# Mutating a minibinder against an IrrE N-terminal-like domain-containing protein

The target is an IrrE N-terminal-like domain-containing protein from Micromonosporaceae.

Target sequence: MVRLPNTAGVSRSLRTDPRPRQALRRATPLERVRIHVHAPRPGFAHPASGRDVRAVLDAVGASAWYGLRVVELRQTEDFDPRSLVYGRTRAPGEIFLYEQREHEAAALRDFMRFDVLLHELGHHVLQHRVRKVGSVQRTSDHERFAEAFADRWKPAVQAALDPPACQEPD

Starting binder: MKTIEELLEEIEYLYEIHKKYAKIRIEKLKNAKTKKERRKYSKRIRMGKKFLKFLAEQYRKLSKQ

The two are predicted to dock like this:
Amino acid sequence: MVRLPNTAGVSRSLRTDPRPRQALRRATPLERVRIHVHAPRPGFAHPASGRDVRAVLDAVGASAWYGLRVVELRQTEDFDPRSLVYGRTRAPGEIFLYEQREHEAAALRDFMRFDVLLHELGHHVLQHRVRKVGSVQRTSDHERFAEAFADRWKPAVQAALDPPACQEPD
Amino acid sequence: MKTIEELLEEIEYLYEIHKKYAKIRIEKLKNAKTKKERRKYSKRIRMGKKFLKFLAEQYRKLSKQ
Repeated sequence: MVRLPNTAGVSRSLRTDPRPRQALRRATPLERVRIHVHAPRPGFAHPASGRDVRAVLDAVGASAWYGLRVVELRQTEDFDPRSLVYGRTRAPGEIFLYEQREHEAAALRDFMRFDVLLHELGHHVLQHRVRKVGSVQRTSDHERFAEAFADRWKPAVQAALDPPACQEPD
Repeated sequence: MKTIEELLEEIEYLYEIHKKYAKIRIEKLKNAKTKKERRKYSKRIRMGKKFLKFLAEQYRKLSKQ
């Protein structure tokens, strides 16, 4: 069982972490996470928007996105729709969410917001936390951690972003 | 503006297509020649299965209101 993010490997206060001196020292660290939206190829669309990504990051809190540099909404490198990937995490601090076929994008929005992005954040948290140990990580341990991370956070993030009593008309 | 029936039909369509993708990925995993390829297809199979579960849950929710 993978420990939750607010326990082992996470400081009680991120203010103990050194920060580079910047004119933005008073800005929240979340404002420093870049979100780049690349135009999708014809016939493709991004299921989640940049605003969706920002909202999810805001909801999970600094312990999850500390050290994150950028989330990119990217074109896929695979042209075969049967081999499309949803997301990827690359150290240090990069998360990619990939375009999907346009007719599937609407059905994938919540999956991308609440399953894929949280899963990739789990990869980021694990990679960032264990950097000081220089550990040898098994792929299965990484995936188990990322799944547990996403399962842990999904209810809270969903509640924050999609309140149960929706009063808005379509 | 989509009706509940239209949404259910879309979910059924996507579910069947992604089941076919899963079968193709499993075959590619069986034929993979490098450890890197095996990790790639294993990850795609796992995430695809998660999406199938998501679609099944959406179907059940819409069917019950």

All structures and binding outcomes here come from prediction, and none from experiment.

## 1. Positions 21 and 25

Q: In the binder's first helix, Tyr21 rests against target Pro81 and Arg82, and Arg25 hydrogen-bonds to that arginine's backbone. What happens with leucine in place of Tyr21 and asparagine in place of Arg25?

A: The modelled interaction gets weaker, so the starting design remains the running best. The mutant cannot be placed reliably. Both shorter side chains may fall short of the target loop.

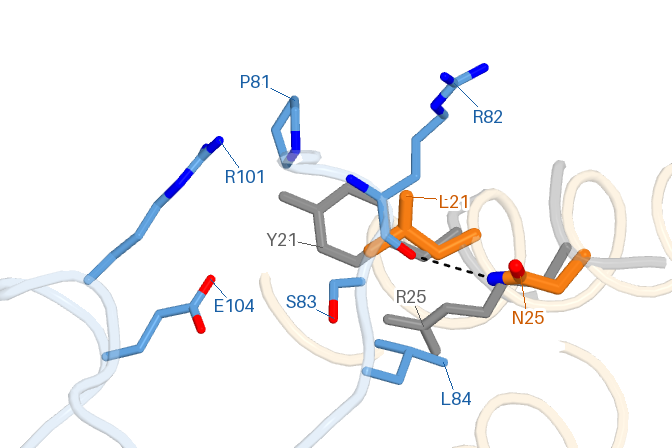
Leucine at 21 and asparagine at 25 near target Pro81, Arg82 and Ser83, with old side chains gray, new ones orange and target residues blue. Here and below, any dashes link polar atoms that lie close in one sampled model; only those that persist from model to model count as bonds in the text.

## 2. Positions 46 and 47

Q: In the second helix, Arg46 forms a salt bridge with target Glu143, and Met47 lies against target Tyr86, Phe111 and His119. How do histidine in place of Arg46 and leucine in place of Met47 fare?

A: Computed binding goes down sharply, and the docking becomes uncertain. Losing the positive charge, methionine's reach or both could be responsible.

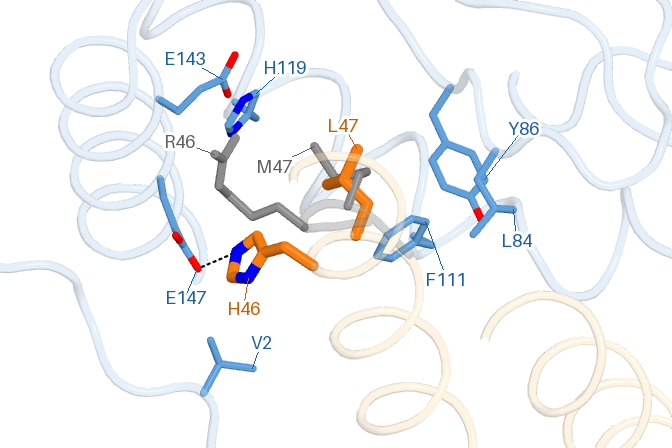
Histidine at 46 and leucine at 47, with target Tyr86, Phe111, His119 and Glu143.

## 3. Positions 9 and 25

Q: Glu9, in the first helix, has no lasting target contact, while Arg25 bonds to the backbone of target Arg82. What about alanine in place of Glu9 and histidine in place of Arg25?

A: The pair is predicted to boost binding greatly and becomes the running best. His25 lies against target Ser83 and Leu84 and hydrogen-bonds to the serine's backbone, while binder Tyr21 also gains Leu84. A compact polar ring probably suits this loop, though Ala9, still out of contact, may contribute.

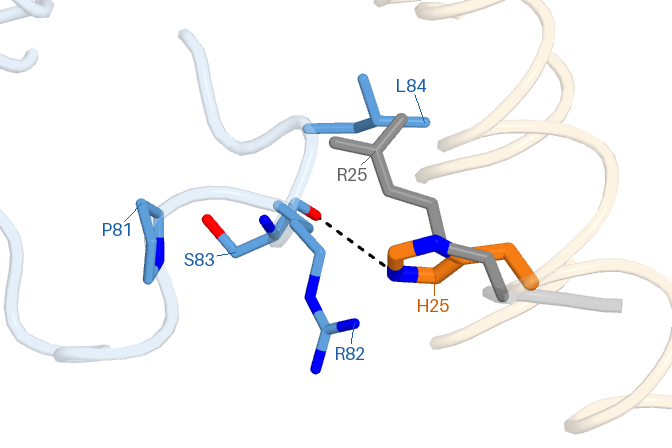
Histidine at 25 beside target Arg82, Ser83 and Leu84.

## 4. Positions 13 and 21

Q: Tyr13, in the first helix, grazes target His103. Tyr21 now contacts target Arg82 and Leu84 and hydrogen-bonds to Arg101. What follows from valine in place of Tyr13 and leucine in place of Tyr21?

A: This mutant is far inferior by the score. Val13 makes no regular contact, and Leu21 keeps the packing but cannot hydrogen-bond. The missing polar tip is a plausible cause, although neither mutation is tested alone.

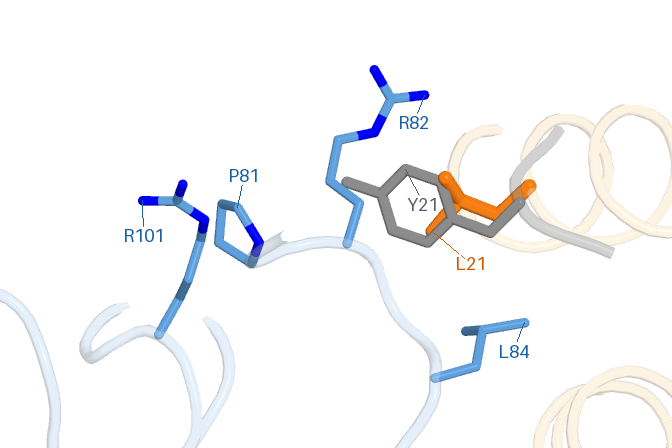
Leucine at 21 with target Arg82, Leu84 and Arg101.

## 5. Position 50

Q: Lys50, in the second helix, runs along target Phe111 and forms a salt bridge with target Asp151. What does asparagine in place of Lys50 do?

A: The mutant is much less likely to bind, by the model. Asn50 only brushes target Phe111 and Glu147. Lysine seems to do two jobs, covering the ring with its carbon chain and meeting an acid with its charge.

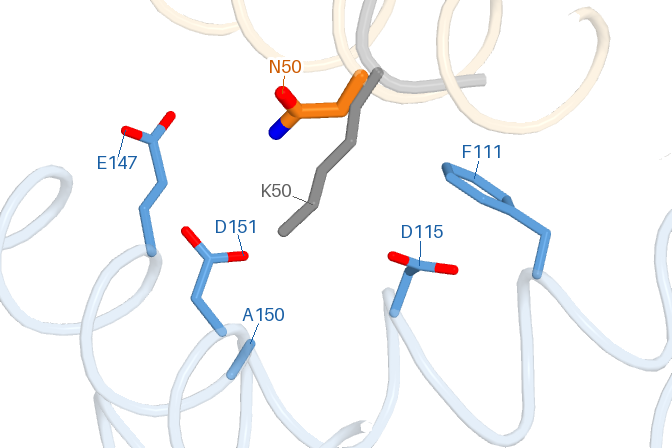
Asparagine at 50 with target Phe111, Glu147 and Asp151.

## 6. Position 25

Q: His25 touches target Ser83 and Leu84 and bonds to the loop's backbone. How does phenylalanine in place of His25 compare?

A: The modelled interaction gets much weaker, with no dependable placement. Phenylalanine keeps a ring but lacks polar atoms, which the exposed backbone may favor nearby.

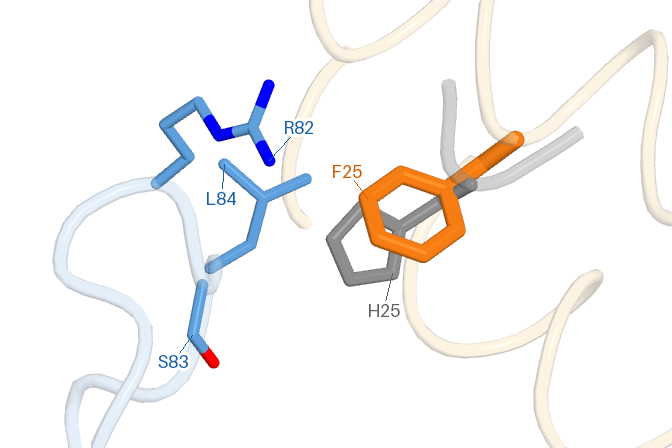
Phenylalanine at 25 with target Arg82, Ser83 and Leu84.

## 7. Position 51

Q: Phe51, in the second helix, sits against Leu108 and Phe111 on a target helix. What is the effect of glutamine in place of Phe51?

A: Computed binding drops steeply, and the model cannot settle on a complex. A polar amide is probably a poor partner for these two hydrophobic side chains.

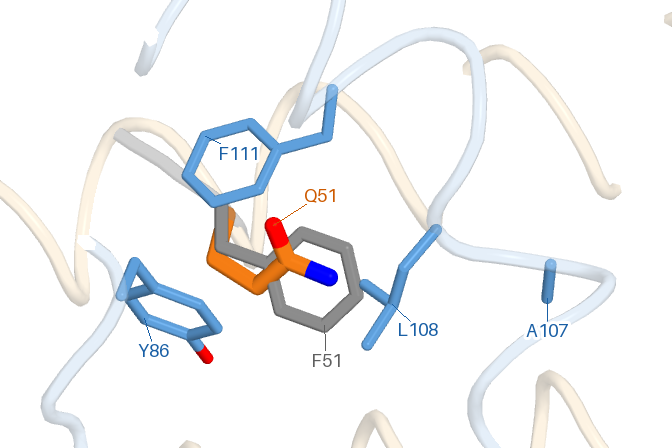
Glutamine at 51 with target Leu108 and Phe111.

## 8. Positions 22 and 25

Q: Ala22, in the first helix, just reaches target Leu84, beside His25 and its bond to target Ser83. What comes of leucine in place of Ala22 and tyrosine in place of His25?

A: Predicted binding is about the same, and the running best stays. Leu22 adds little contact. Tyr25 touches Ser83 and Leu84 without the backbone bond, and binder His18 loses its hydrogen bond to target Glu104. That backbone bond thus looks dispensable. Tyrosine's polarity may explain why it outdoes phenylalanine, or Leu22 may compensate.

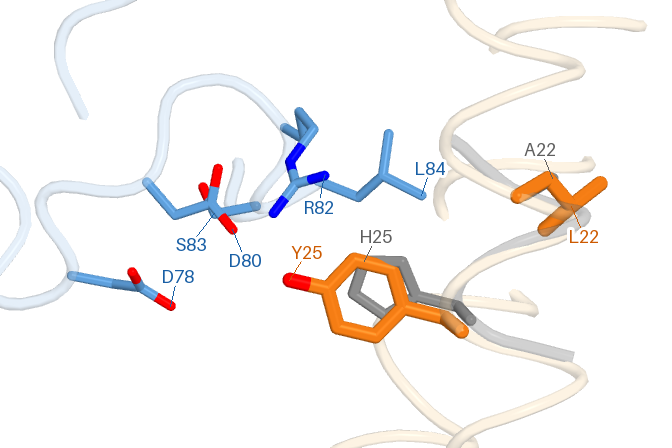
Leucine at 22 and tyrosine at 25, with target Arg82, Ser83 and Leu84.

## 9. Positions 43 and 54

Q: In the second helix, Lys43 touches target Glu143, and Phe54 meets target Asp110 and Phe111. What about glutamine in place of Lys43 and tyrosine in place of Phe54?

A: Together they are predicted to diminish binding. Gln43 only skims target Arg138 and Glu143, while Tyr54 keeps both partners. Removing a positive charge near an acid may hurt, as may enlarging the ring.

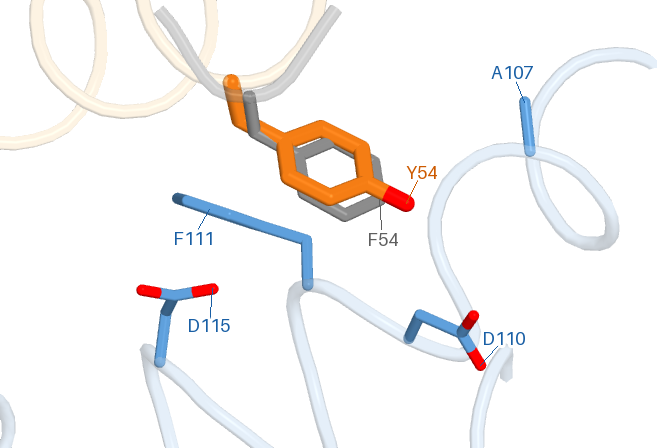
Tyrosine at 54 with target Asp110 and Phe111.

## 10. Positions 21 and 51

Q: Tyr21 bonds to target Arg101, and Phe51 covers target Leu108 and Phe111. What happens with phenylalanine in place of Tyr21 and tyrosine in place of Phe51?

A: The mutant is far inferior by the score, and its position on the target is unresolved. One mutation removes a hydrogen-bonding hydroxyl and the other adds one at a hydrophobic patch. Either could be costly.

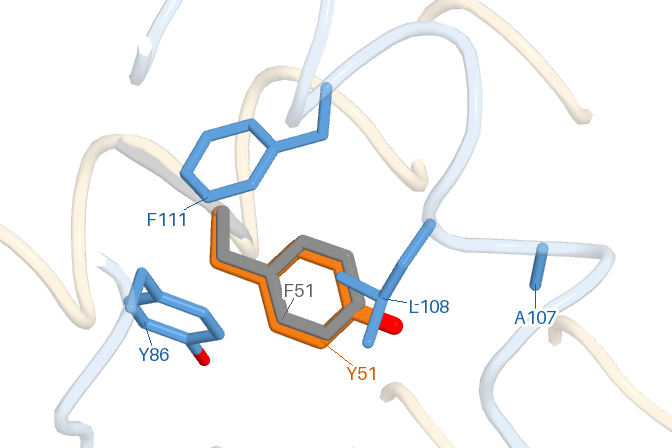
Tyrosine at 51 with target Tyr86, Leu108 and Phe111.

## 11. Positions 17 and 47

Q: Ile17, in the first helix, has no consistent target partner, and Met47 contacts target Tyr86, Val116 and His119. How do glutamate in place of Ile17 and tryptophan in place of Met47 fare?

A: Computed binding goes up, making this the running best. Glu17 forms a salt bridge with target Arg101 and a hydrogen bond with His103, despite the nearby negative Glu104. Trp47 adds target Phe111 to methionine's partners, and binder Lys50 pairs with target Glu147. The broad indole plausibly fills this aromatic-rich site better, but the mutations share the credit.

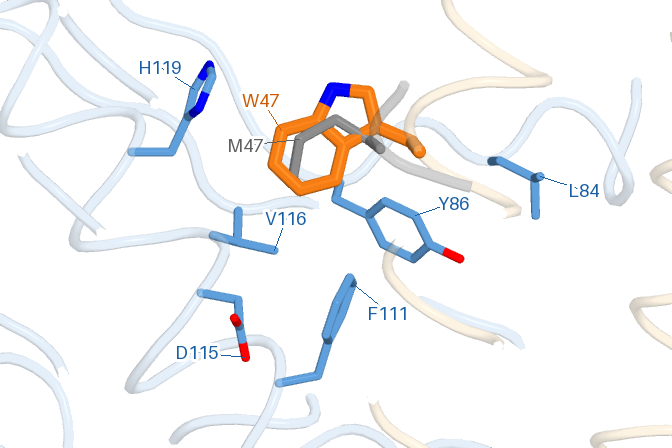
Tryptophan at 47 with target Tyr86, Phe111, Val116 and His119.

## 12. Position 13

Q: Tyr13 makes only glancing contact with target His103. What does histidine in place of Tyr13 do?

A: Computed binding holds level, so the running best is kept. His13 has no stable partner, and binder Glu17 loses its bond to His103. Neither contact appears to matter much.

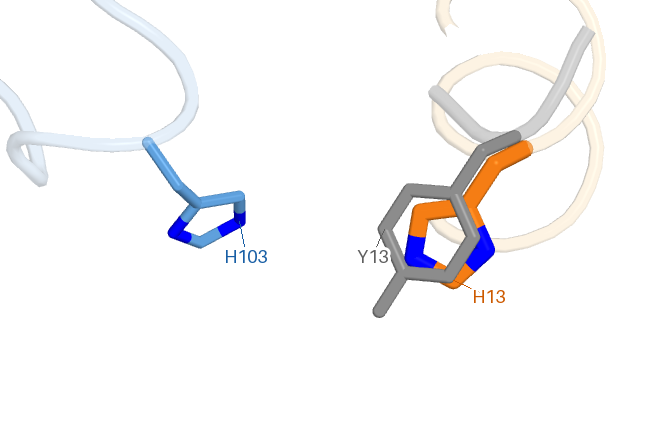
Histidine at 13 near target His103.

## 13. Position 21

Q: Tyr21 lies against target Arg82, Leu84 and Arg101, hydrogen-bonding to the last. How does lysine in place of Tyr21 compare?

A: The two tie by the score, and tyrosine stays. Lys21 keeps Arg82 and Leu84 and forms a salt bridge with target Glu104. Binder Lys28 pairs with target Asp80, while binder Glu17 and His18 lose their bonds. A long side chain with a polar end seems to serve here, even with different partners.

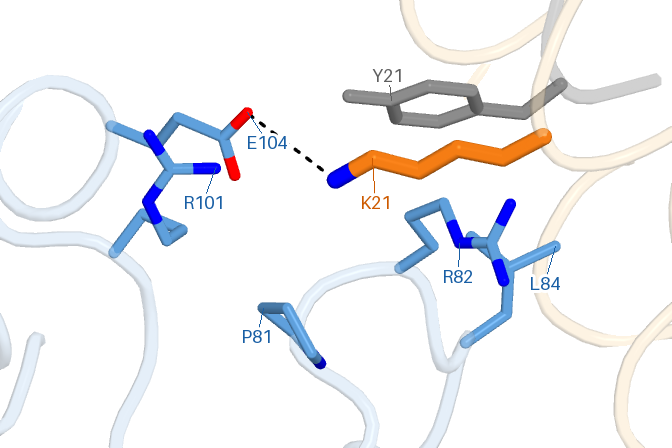
Lysine at 21 with target Arg82, Leu84, Arg101 and Glu104.

## 14. Position 54

Q: Phe54 borders both an acid and a ring, target Asp110 and Phe111. What follows from histidine in place of Phe54?

A: The modelled interaction gets stronger, and this mutant becomes the running best. His54 keeps both partners, and binder Arg44 regains a contact with target Val85. A smaller polar ring may suit the acid better, though no new bond confirms this.

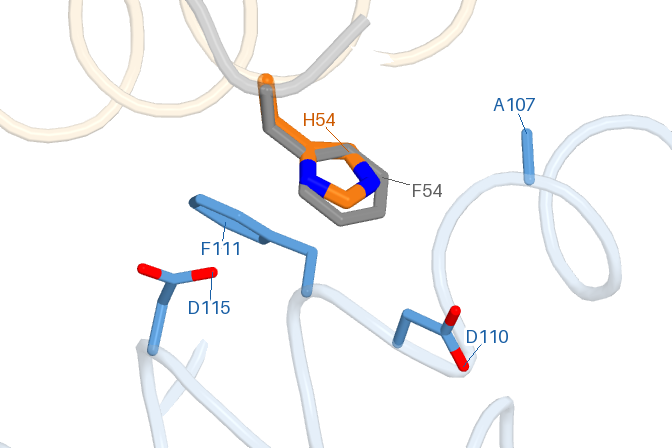
Histidine at 54 with target Asp110 and Phe111.

## 15. Positions 7 and 17

Q: Leu7, in the first helix, stays clear of the target, while Glu17 bonds to target Arg101 and His103. What about tyrosine in place of Leu7 and tyrosine in place of Glu17?

A: The mutant is much less likely to bind, by the model. Tyr7 finds no partner. Tyr17 hydrogen-bonds to Arg101, but binder Tyr21 loses target Arg101's bond and its Leu84 contact, and His25 slips off target Ser83. Gains by binder Arg44 and His54 evidently fall short, perhaps because the new bulk shifts the first helix.

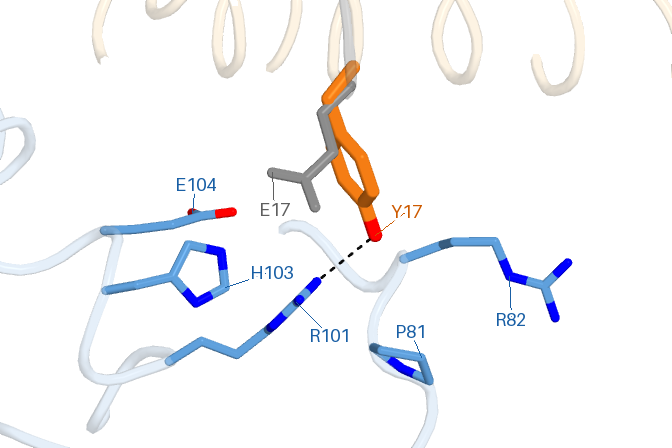
Tyrosine at 17 with target Arg101, His103 and Glu104.

## 16. Position 16

Q: Glu16, in the first helix, has no persistent target contact. What is the effect of asparagine in place of Glu16?

A: Predicted binding is essentially unchanged, and the running best stands. Asn16 is also out of contact. Neighboring Glu17 loses its bonds to target Arg101 and His103, suggesting that they are not essential.

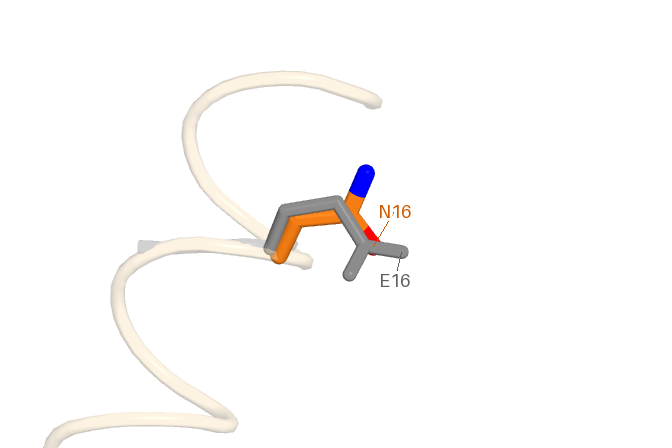
Asparagine at 16, with no target residue near enough to draw.

## 17. Positions 17 and 47

Q: Glu17 pairs with target Arg101, and Trp47 spans target Tyr86, Phe111, Asp115, Val116 and His119. What comes of tyrosine in place of Glu17 and isoleucine in place of Trp47?

A: They are predicted to diminish binding severely, leaving no trustworthy arrangement. Isoleucine probably underfills the site, but Tyr17 has already appeared in one poorly scoring mutant and may share the blame.

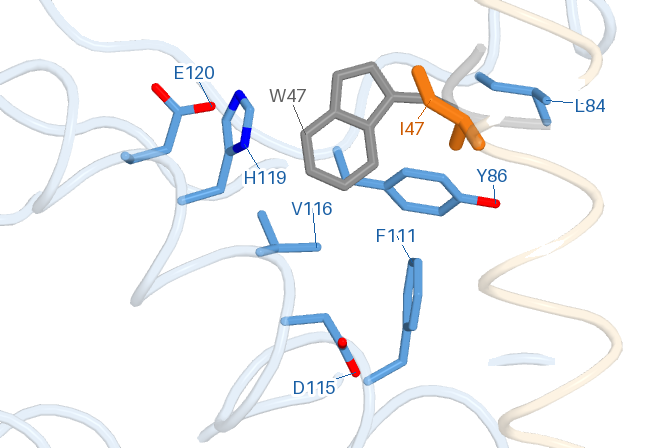
Isoleucine at 47 with target Tyr86, Phe111, Val116 and His119.

## 18. Positions 13 and 17

Q: Tyr13 grazes target His103, and Glu17 pairs with target Arg101 close to Glu104. What happens with serine in place of Tyr13 and lysine in place of Glu17?

A: Computed binding goes down. Ser13 is out of contact, and Lys17 forms a salt bridge with Glu104. Binder Tyr21 loses its Arg101 bond and Leu84 contact, and His25 trades target Ser83 for Arg82. The positive charge may disturb Arg101, although serine's role is not isolated.

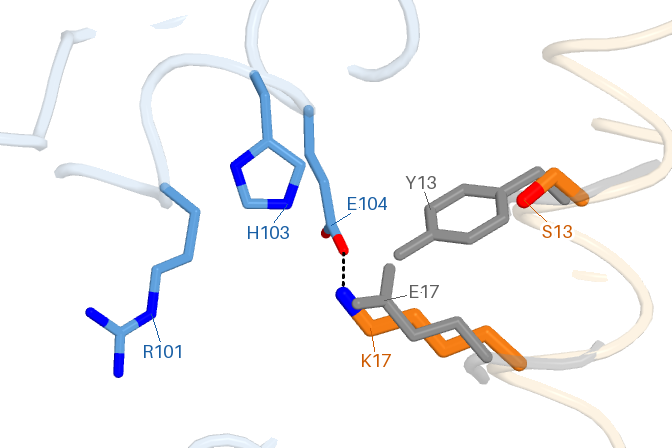
Serine at 13 and lysine at 17, with target Arg101, His103 and Glu104.

## What the predictions favor

Mutant 14 is the overall best and is far superior to the start by the score. It carries Ala9, Glu17, His25, Trp47 and His54.

Final binder: MKTIEELLAEIEYLYEEHKKYAKIHIEKLKNAKTKKERRKYSKRIRWGKKFLKHLAEQYRKLSKQ

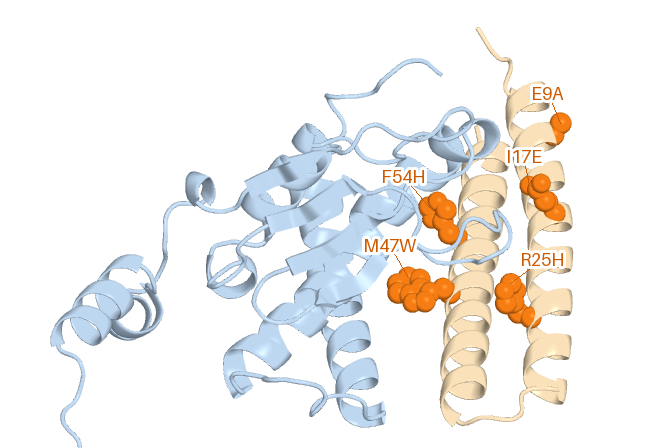
The final complex, with the target pale blue, the binder pale orange and side chains that differ from the start as orange spheres.

In the binder's second helix, the predictions favor surrounding target Phe111: a broad aromatic at 47, a long positive side chain at 50, phenylalanine at 51 and histidine at 54. Binder Arg44, never varied, adds a salt bridge to target Asp78 and a backbone bond to Ser83.

In the first helix, they favor a polar ring at 25 against target Ser83 and Leu84, and a long, polar-tipped side chain at 21. Glutamate suits 17, though its bonds come and go.

The model argues against phenylalanine at 25, asparagine at 50 and glutamine at 51. With less certainty, since these come only in paired mutations, it also disfavors purely hydrophobic residues at 21, branched aliphatic ones at 47, tyrosine at 51, tyrosine or lysine at 17, and removing the positive charges at 43 and 46.